# Two helices against a hydrophobic groove: a minibinder for deazaflavin-dependent nitroreductase

The target is the deazaflavin-dependent nitroreductase from Actinomycetota.

Target sequence: MPIPPQSLVADNVAKRGIGKFAFTPVGQWLLRNLSPRVDPPLIRLTHGRVSSIGPWPRFLLLTHTGAKSGIERVTPLLYFTDGDRVILVASNYGGSRHPSWYHNVKANPTVRLYGKGIDGEFRGEELTGADRDRLWTTAKEWLPGYETYDAWSGDRRIPLLGFTAVD

Starting binder, a 69-residue minibinder: SQEAAVERLTDRYRETIREGLEHARRQRAAASGDEASEEVEAEDRRFTDGSALMFRRYLEGTLRALAEQ

Predicted starting complex, target first:
């Protein structure tokens, strides 16, 4: 299934401004608090075209199953594409622990993704070795703020997960 | 209804912006020892209301465009 591509290249002043603001303390607070409250209904209502930060970059909804509770959770996440794979970065905003969705996907790798041109089941796998390193380098080139997350996360190596359609 | 969904979403957006500005004011006060002035609080309220209005207008425009497809 073809996935509409998204790179995170900030090729104009407005996009560079969005990227810089996102990595300020206010921007980080908004991502942690505004996105979870607003983005699930907003992304569904607009069929993945806009999130709380606007039309770019696009976010998607990850529906994942709690590893312990068994309860489905919906998490809005920034993504980029690598061919027919959706790439999610488990940055946890530079925190010292992996986000809960990372653990949930590892326990239950078949998930649902919903976004612009993305609607279905996907199998998530953690990327390793040269594949992971190449994509992490690309992500940091596109969003230099990921370098900040790398520094904030201390010894935690930020995971990247690739998601392939199960159709 | 779609209008009710737009209203609820706008209210969530407004409340979250308000909370963010309050959080930033509290952090500055803790660092400086000075409380925010009434003028700063009024400016923050105007920003909150303005951003919520812009969000609502953008959302309504996006939904109109989708309906025309």
């Amino acid at each position: 299934m073809p996935i509409p591509p998204q790179s995170l290249v900030a090729d104009n002043v407005a996009k560079r401004g969005i990227g810089k603001f996102a990595f300020t303390p206010v921007g980080q607070w908004l991502l942690r608090n505004l996105s979870p409250r607003v983005d699930p209904p907003l992304i569904r209502l607009t069929h993945g075209r806009v999130s709380s930060i606007g039309p770019w970059p696009r976010f998607l909804l990850l529906t994942h199953t709690g590893a312990k509770s068994g309860i489905e959770r919906v998490t809005p996440l920034l993504y980029f594409t690598d061919g027919d794979r959706v790439i999610l970065v488990a940055s946890n905003y530079g925190g010292s622990r992996h986000p809960s969705w990372y653990h949930n996907v590892k326990a239950n790798p078949t998930v649902r993704l919903y976004g612009k041109g993305i609607d279905g089941e996907f199998r998530g796998e953690e990327l390793t070795g040269a594949d992971r390193d190449r994509l992490w380098t690309t992500a940091k080139e596109w969003l230099p703020g990921y370098e900040t997350y790398d520094a904030w996360s201390g010894d935690r190596r930020i995971p990247l997960l690739g998601f392939t359609a199960v159709d | 209804s779609q209008e009710a969904a737009v209203e609820r979403l706008t209210d969530r957006y407004r409340e979250t912006i308000r909370e963010g500005l309050e959080h930033a004011r509290r952090q500055r006060a803790a660092a400086s020892g000075d409380e925010a002035s009434e003028e700063v609080e009024a400016e923050d309220r105007r920003f909150t209301d303005g951003s919520a209005l812009m969000f609502r207008r953008y959302l309504e425009g996006t939904l109109r465009a989708l309906a025309e497809q």

The structures and the binding outcomes described here were all computed from modelled complexes; nothing was measured.

## E19Q

The first edit to the starting design was E19Q, and the model says it left the interface about as strong as before. The incumbent therefore stayed as it was. E19 sits on the binder's first helix, where it lay against the target's W29 and formed a salt bridge with the target's R37. Q19 only grazed both residues, and nearby T16 of the binder lost its hydrogen bond to R37. Glutamine is polar but uncharged, so it cannot keep a salt bridge. The even outcome suggests that this charge pair contributed little overall.

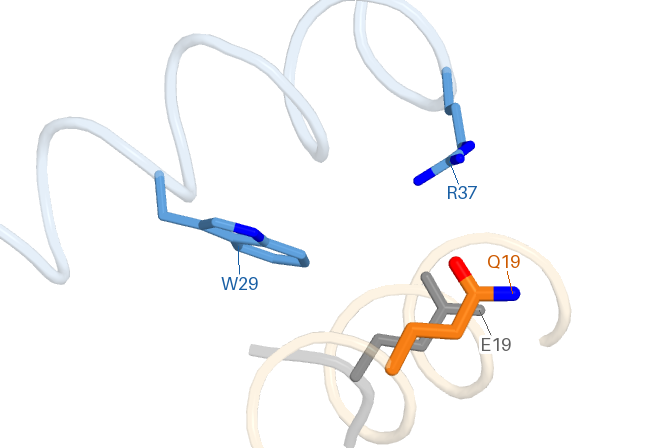
Close-up of E19Q, with the old side chain in gray, the new one in orange, and target residues W29 and R37 in blue. Each close-up shows one of several predicted models, with close polar atoms joined by dashes; a bond that most other predictions lack is treated as absent in the text.

## L9F

The binder was changed by L9F, and what followed for predicted binding was a large impairment. The edit was dropped. L9, near the start of helix 1, had nestled against V38, P41 and L42 of the target, a wholly hydrophobic patch. The model could not place F9 with any confidence. Phenylalanine is hydrophobic too, so polarity cannot be the problem; its greater bulk may be.

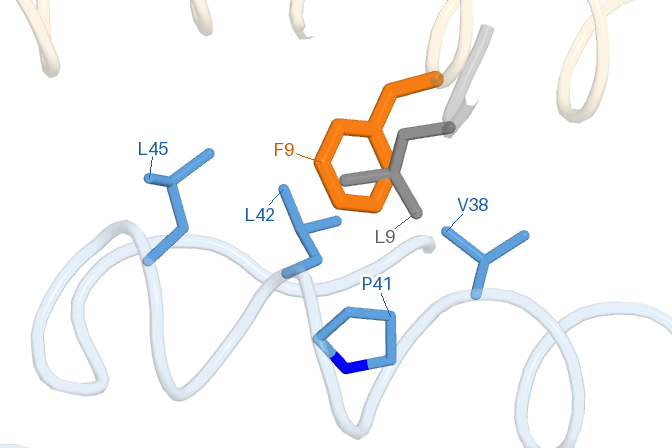
Close-up of L9F beside target residues V38, P41, L42 and L45.

## H23F

For the H23F candidate, binding would be expected to be stronger than the incumbent's, and the edit was carried forward. Position 23 lies toward the far end of helix 1, facing the target's W29. Histidine already touched that tryptophan, and phenylalanine touched it too, so the contact was kept while its chemistry changed. A nonpolar aromatic ring probably suits the indole better than the more polar imidazole does. On helix 2, the binder's L59 also gained contact with the target's L42.

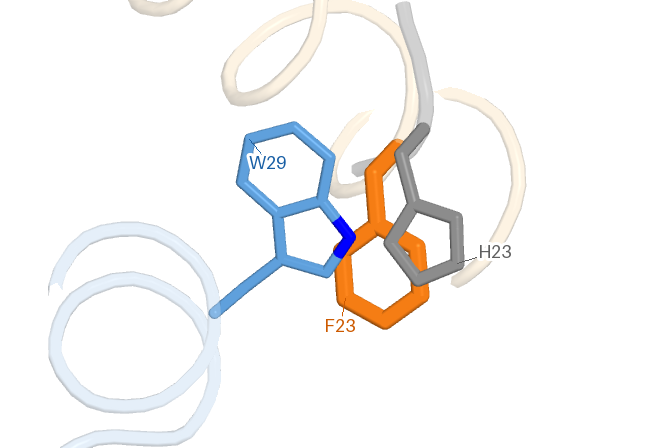
Close-up of H23F beside target residue W29.

## L21F

With L21F made in the new incumbent, predicted binding went up again, and this edit was kept as well. L21 is on helix 1, and in the incumbent it had no steady contact with the target. F21 of the binder reached the target's V26 and rested against it. The larger hydrophobic side chain probably gained by covering a nonpolar surface that leucine had left alone. Farther along the helix, the binder's R12 now also lay along R37 and V38 of the target.

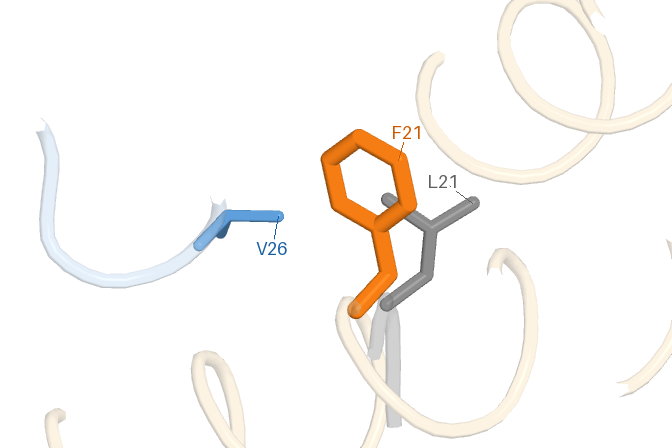
Close-up of L21F beside target residue V26.

## I17A

The model says I17A greatly weakened the interface with the target, so the incumbent kept its isoleucine. I17, in the middle of helix 1, had been pressed against the target's L30. Alanine made no steady contact there. The loss spread along the helix: R12 no longer lay against R37 and V38, and Y13 left S52. The likeliest reading is that alanine is too small to fill the space beside L30.

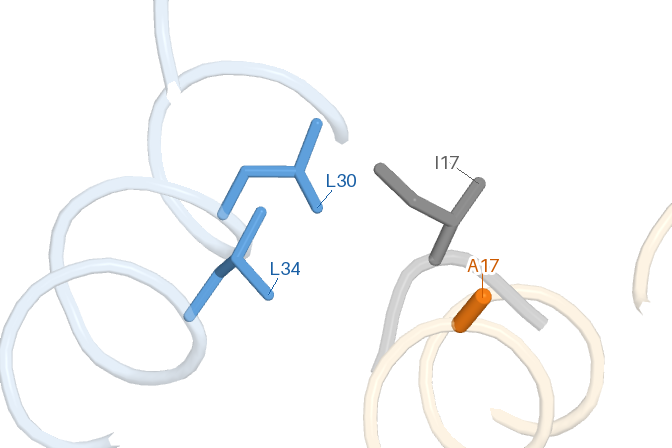
Close-up of I17A beside target residues L30 and L34.

## L63I + L66E

The binder was changed by L63I and L66E together, and the predicted consequence was a severe impairment. Neither edit was kept. Both positions are on helix 2. L63 had sat against the target's L45, which I63 merely brushed. L66 had covered T46, H47 and R49; E66 still met all three and added a salt bridge with R49. T16 also lost its hydrogen bond to R37, and T62 its contact with V50. The new charge pair evidently did not make up for whatever was lost, but the pair of edits cannot show which one did the harm.

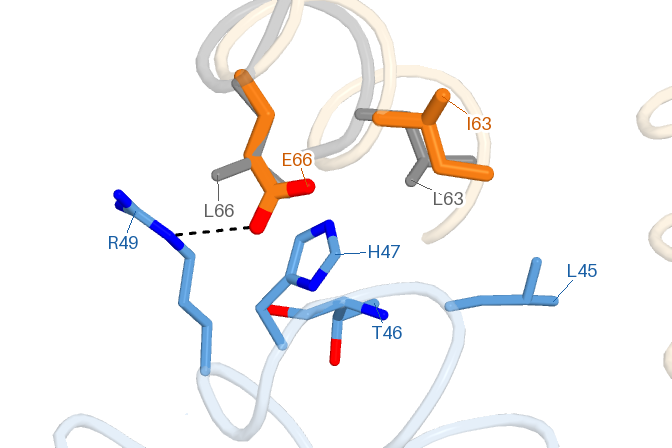
Close-up of L63I and L66E beside target residues L45, T46, H47 and R49.

## Y58R + E68Q

For the candidate carrying Y58R and E68Q, binding would be expected to be stronger than the incumbent's, and both edits were carried forward. Position 58, on helix 2, faces V50 and P55 of the target, and arginine lay against the same two residues as tyrosine had. Position 68, near the end of that helix, had no steady contact either before or after. T16 lost its hydrogen bond to R37. The listed contacts therefore do not explain the gain, and the credit cannot be divided between the two edits. They do show that arginine's long side chain can keep the nonpolar contacts made by tyrosine.

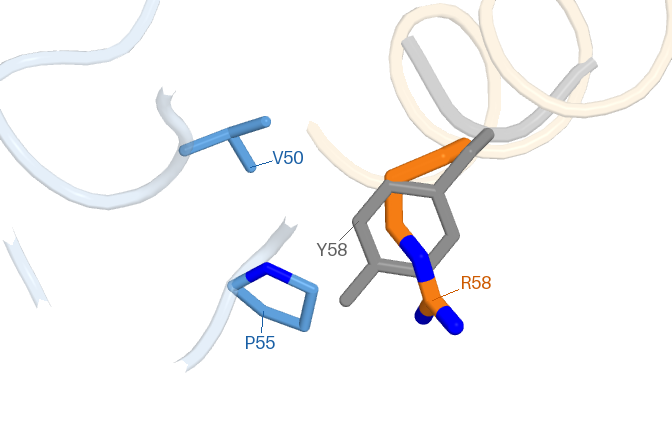
Close-up of Y58R beside target residues V50 and P55.

## R12I + T16V

With R12I and T16V made together, predicted binding went down sharply, and the incumbent was retained. Both residues are on helix 1. R12 had lain along R37 and V38 of the target, its side chain hydrogen-bonded to the backbone of R37. I12 touched only R37 and could not form that bond. V16, by contrast, touched more of the target than T16 had, meeting N33 and R37 as well as W29 and L34. Contacts with V26, F21 and V50 of the target were lost elsewhere. The missing hydrogen bond is a plausible cause, though the two edits were not separated.

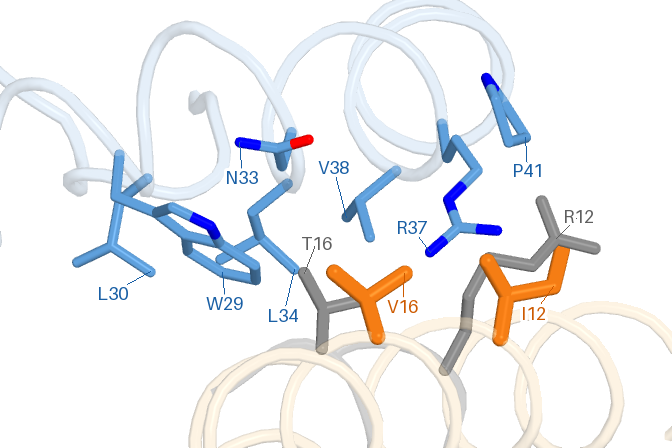
Close-up of R12I and T16V beside target residues W29, L30, N33, L34, R37, V38 and P41.

## G20H

The model says G20H greatly weakened the interface with the target, and the edit was set aside. G20 is on helix 1, where it came only lightly against V26, W29 and L30. H20 lay squarely against W29, and T16 regained a hydrogen bond to R37. In exchange, the binder's I17 left L30, its F21 left V26, and its F47 left the target's own F21. Glycine has no side chain, so the likely trouble is that there was no room for a larger residue.

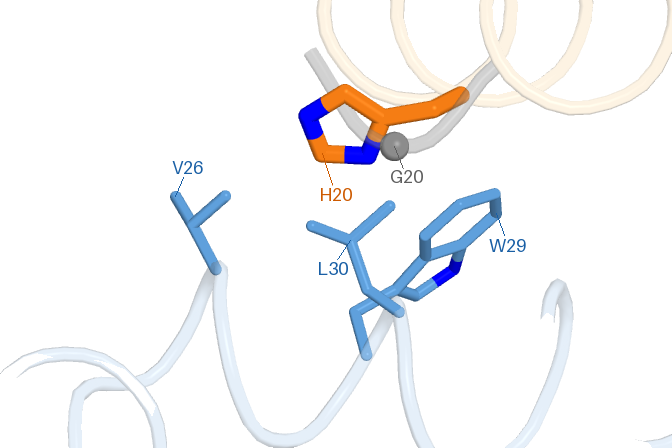
Close-up of G20H beside target residues V26, W29 and L30.

## E19Q, in the current incumbent

The binder was changed by E19Q once more, now alongside the edits carried forward, and what followed for predicted binding was no clear net effect. The incumbent stayed unchanged. E19 had again touched W29 and paired with R37 of the target. Q19 kept the tryptophan and gave up the salt bridge, while the binder's F47 lost contact with the target's F21. As before, the uncharged side chain seems to have been tolerated, which suggests the charge at this position is not essential.

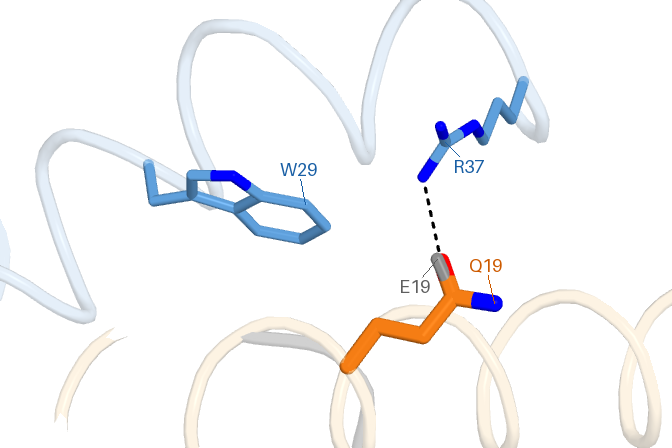
Close-up of E19Q in the later design, beside target residues W29 and R37.

## L59Q

For the L59Q candidate, binding would be expected to be far weaker than the incumbent's, so leucine remained. L59, on helix 2, sat against the target's L42, and Q59 still touched that residue. Nearby, R58 lost V50 and T62 lost R49. Since the direct contact survived, its presence alone does not explain the fall. A probable reason is that a polar amide is a poor partner for a leucine in a nonpolar setting.

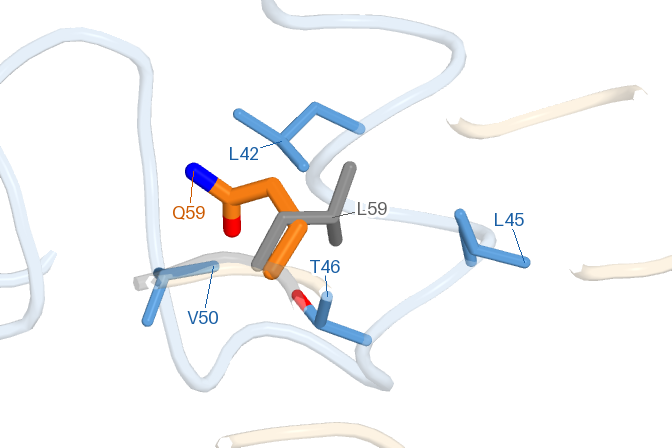
Close-up of L59Q beside target residues L42, L45, T46 and V50.

## R12Y

With R12Y made in the incumbent, predicted binding went down by a large margin, and arginine was kept. R12 had combined a side-chain hydrogen bond to the backbone of the target's R37 with contact along R37 and V38. Y12 only skimmed L34, R37 and V38. Two hydrogen bonds appeared nearby, from Y13 to the backbone of S52 and from T16 to R37, but they did not rescue the candidate. Here position 12 was tested by itself, and it appears to need arginine's long, charged side chain.

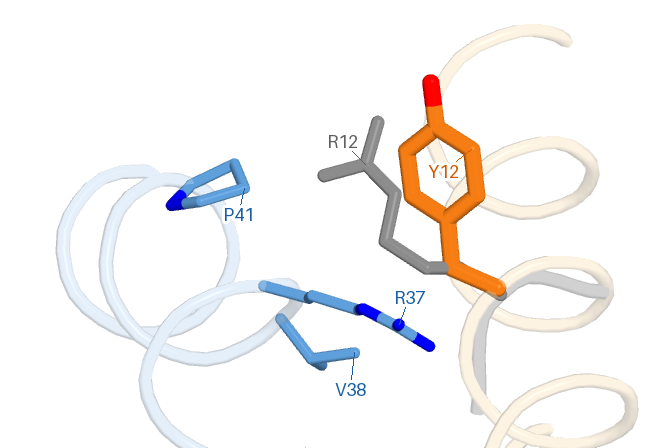
Close-up of R12Y beside target residues R37, V38 and P41.

## I17S + F55S

The model says I17S and F55S together greatly weakened the interface, and neither was adopted. I17 on helix 1 had covered the target's L30, while F55 on helix 2 had covered V38 and L42. Neither serine could be placed with confidence. Both edits put a small, polar side chain where a large hydrophobic one had been, which probably left nonpolar target surface uncovered. I17A had already been costly alone; the share owed to F55S remains unknown.

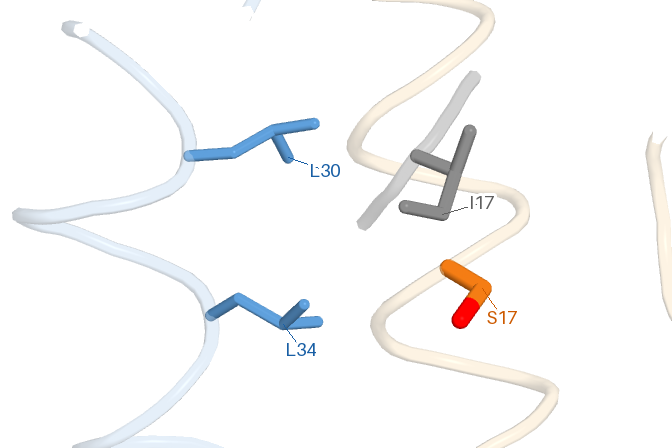
Close-up of I17S, laid onto the earlier design's pose, beside target residues L30 and L34.

## L9F, in the current incumbent

The binder was changed by L9F a second time, now in the improved background, and the predicted result was again a large impairment. Leucine stayed. This time the model placed the ring clearly, against V38, P41, L42 and L45, which is more of the target than L9 had touched. Yet R12 lost both its hydrogen bond and its contact with R37, and F55 lost V38. The bulkier ring may have won its own contacts at its neighbors' expense.

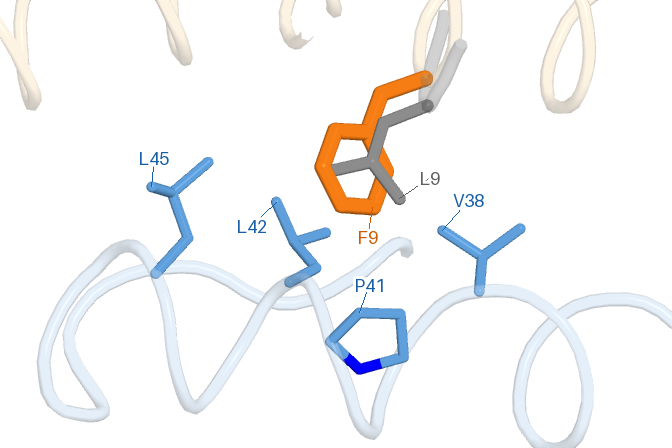
Close-up of L9F in the later design, beside target residues V38, P41, L42 and L45.

## L59D

For the L59D candidate, binding would be expected to be far weaker than the incumbent's, and the edit was not kept. L59 had rested against the target's L42 from helix 2. The model gave no trustworthy placement for D59. Aspartate is short and negatively charged, and a nonpolar leucine offers that charge nothing in return. Together with L59Q, this suggests that position 59 needs to be hydrophobic.

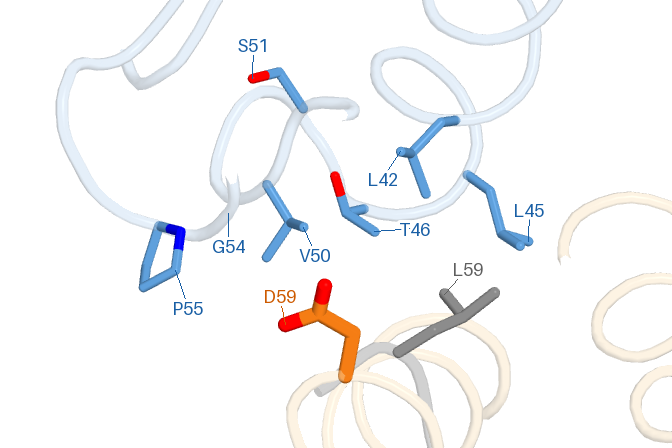
Close-up of L59D beside target residues L42, L45, T46, V50, S51, G54 and P55.

## A24F + F47L

With A24F and F47L made together, predicted binding stayed about level, so the incumbent was left as it was. A24, on helix 1, had only brushed P25 and V26 of the target; F24 sat firmly against both and against W29. On helix 2, F47 had touched the target's F21, and L47 made no steady contact. L9 gained V38, while R12 lost V38, Y13 lost S52 and I17 lost L30. Gains and losses may simply have offset each other, and the pair hides what either edit would do alone.

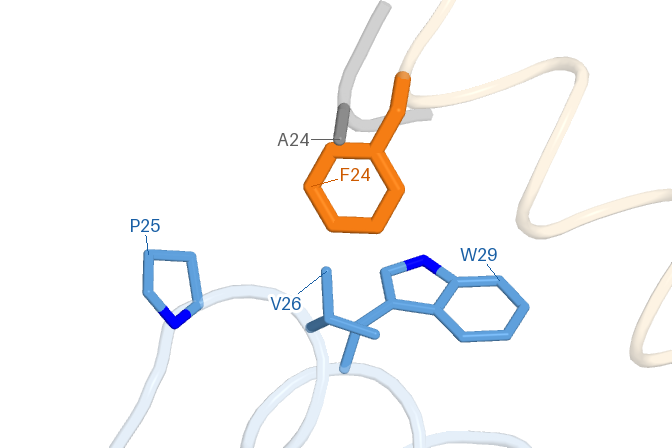
Close-up of A24F beside target residues P25, V26 and W29.

## Y13M

The model says Y13M weakened the interface with the target, a plain loss, and tyrosine was retained. Y13, on helix 1, lay against L34 and S52 of the target, and M13 met the same two residues. The contacts therefore do not account for the result. Methionine lacks both the aromatic ring and the hydroxyl group, and one or both may matter here.

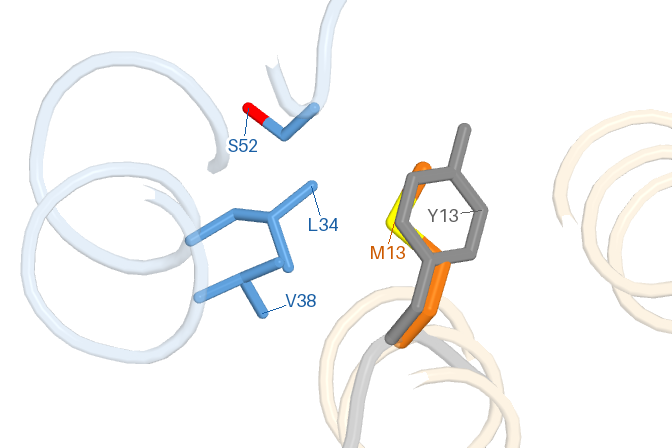
Close-up of Y13M beside target residues L34, V38 and S52.

## T62S + L63K

The binder was changed by T62S and L63K together, and what followed for predicted binding was a large impairment. The incumbent kept both original residues. On helix 2, T62 had touched T46, R49 and V50 of the target; S62 kept only T46. L63 had sat against L45, and K63 found no steady partner. A charged lysine is an unlikely substitute for leucine beside another leucine, though the smaller serine may share the blame.

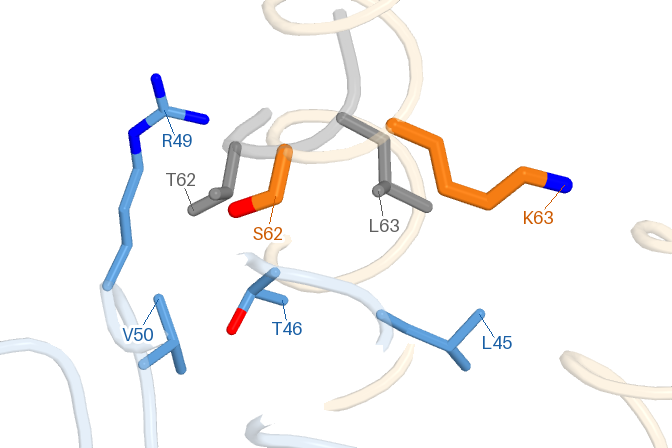
Close-up of T62S and L63K beside target residues L45, T46, R49 and V50.

## L9Y

For the L9Y candidate, binding would be expected to be far weaker than the incumbent's, so L9 was left in place. L9 had rested against P41 and L42 of the target, and the model could not settle Y9 with confidence. Tyrosine is both bulkier than leucine and more polar. As phenylalanine had also failed here, bulk is the simpler shared explanation.

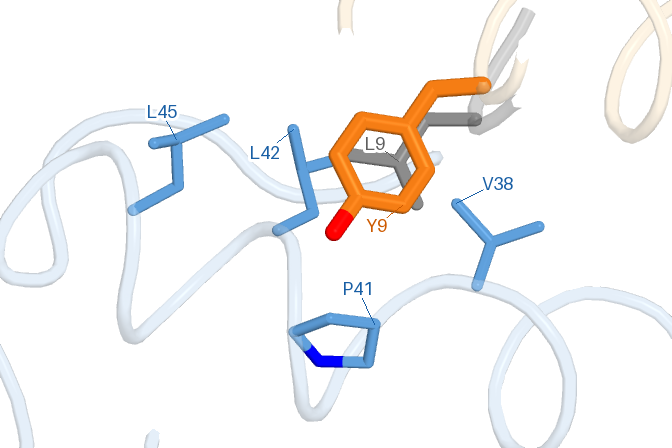
Close-up of L9Y beside target residues V38, P41, L42 and L45.

## The best design

The best design overall was the incumbent carrying L21F, H23F, Y58R and E68Q. It was predicted to bind far better than the starting binder, with a confidently modelled interface.

Final binder sequence: SQEAAVERLTDRYRETIREGFEFARRQRAAASGDEASEEVEAEDRRFTDGSALMFRRRLEGTLRALAQQ

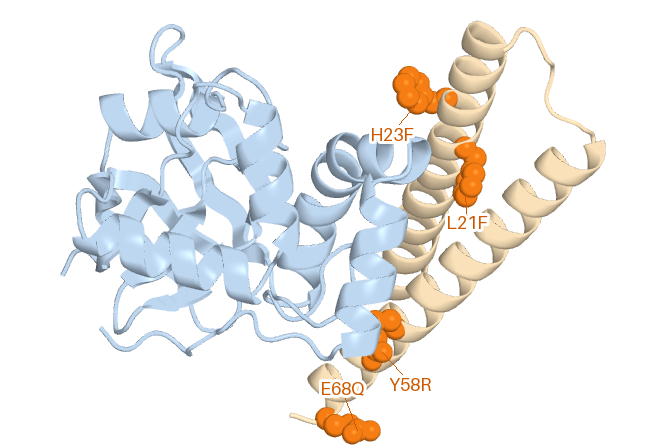
The whole final complex, with the target in pale blue, the binder in pale orange, and the side chains that differ from the start as orange spheres.

## What this target wants from a binder

The predictions favor a two-helix binder that presents well-fitted hydrophobic side chains to a largely nonpolar surface. On helix 1, position 9 calls for leucine against P41 and L42 of the target; phenylalanine and tyrosine both fared far worse. Position 17 calls for isoleucine against L30, since alanine alone was costly. Aromatic residues are favored at 21, facing V26, and at 23, facing W29. Tyrosine is preferred to methionine at 13, although the contacts do not say why. Glycine is preferred to histidine at 20, probably for lack of space.

On helix 2, position 59 should stay leucine beside L42, as neither glutamine nor aspartate served. Leucine also looks right at 63 against L45, but both of its replacements were tested with a partner edit. The same caution applies to F55, T62 and L66, whose replacements were never tested alone.

Polar chemistry is favored in particular places. R12, which bonds to the backbone of the target's R37, looks important: tyrosine alone was far worse, and isoleucine failed alongside T16V. At 19, glutamate and glutamine looked equivalent, so the salt bridge to R37 seems optional. Arginine at 58 came with a gain, but only together with E68Q.

What the predictions advise against is polar or charged replacement of the buried leucines, shrinking I17, and adding bulk at 9 or 20. They also caution against counting contacts: L9F gained several and L66E arrived with a new salt bridge, yet both candidates were predicted to bind far less well.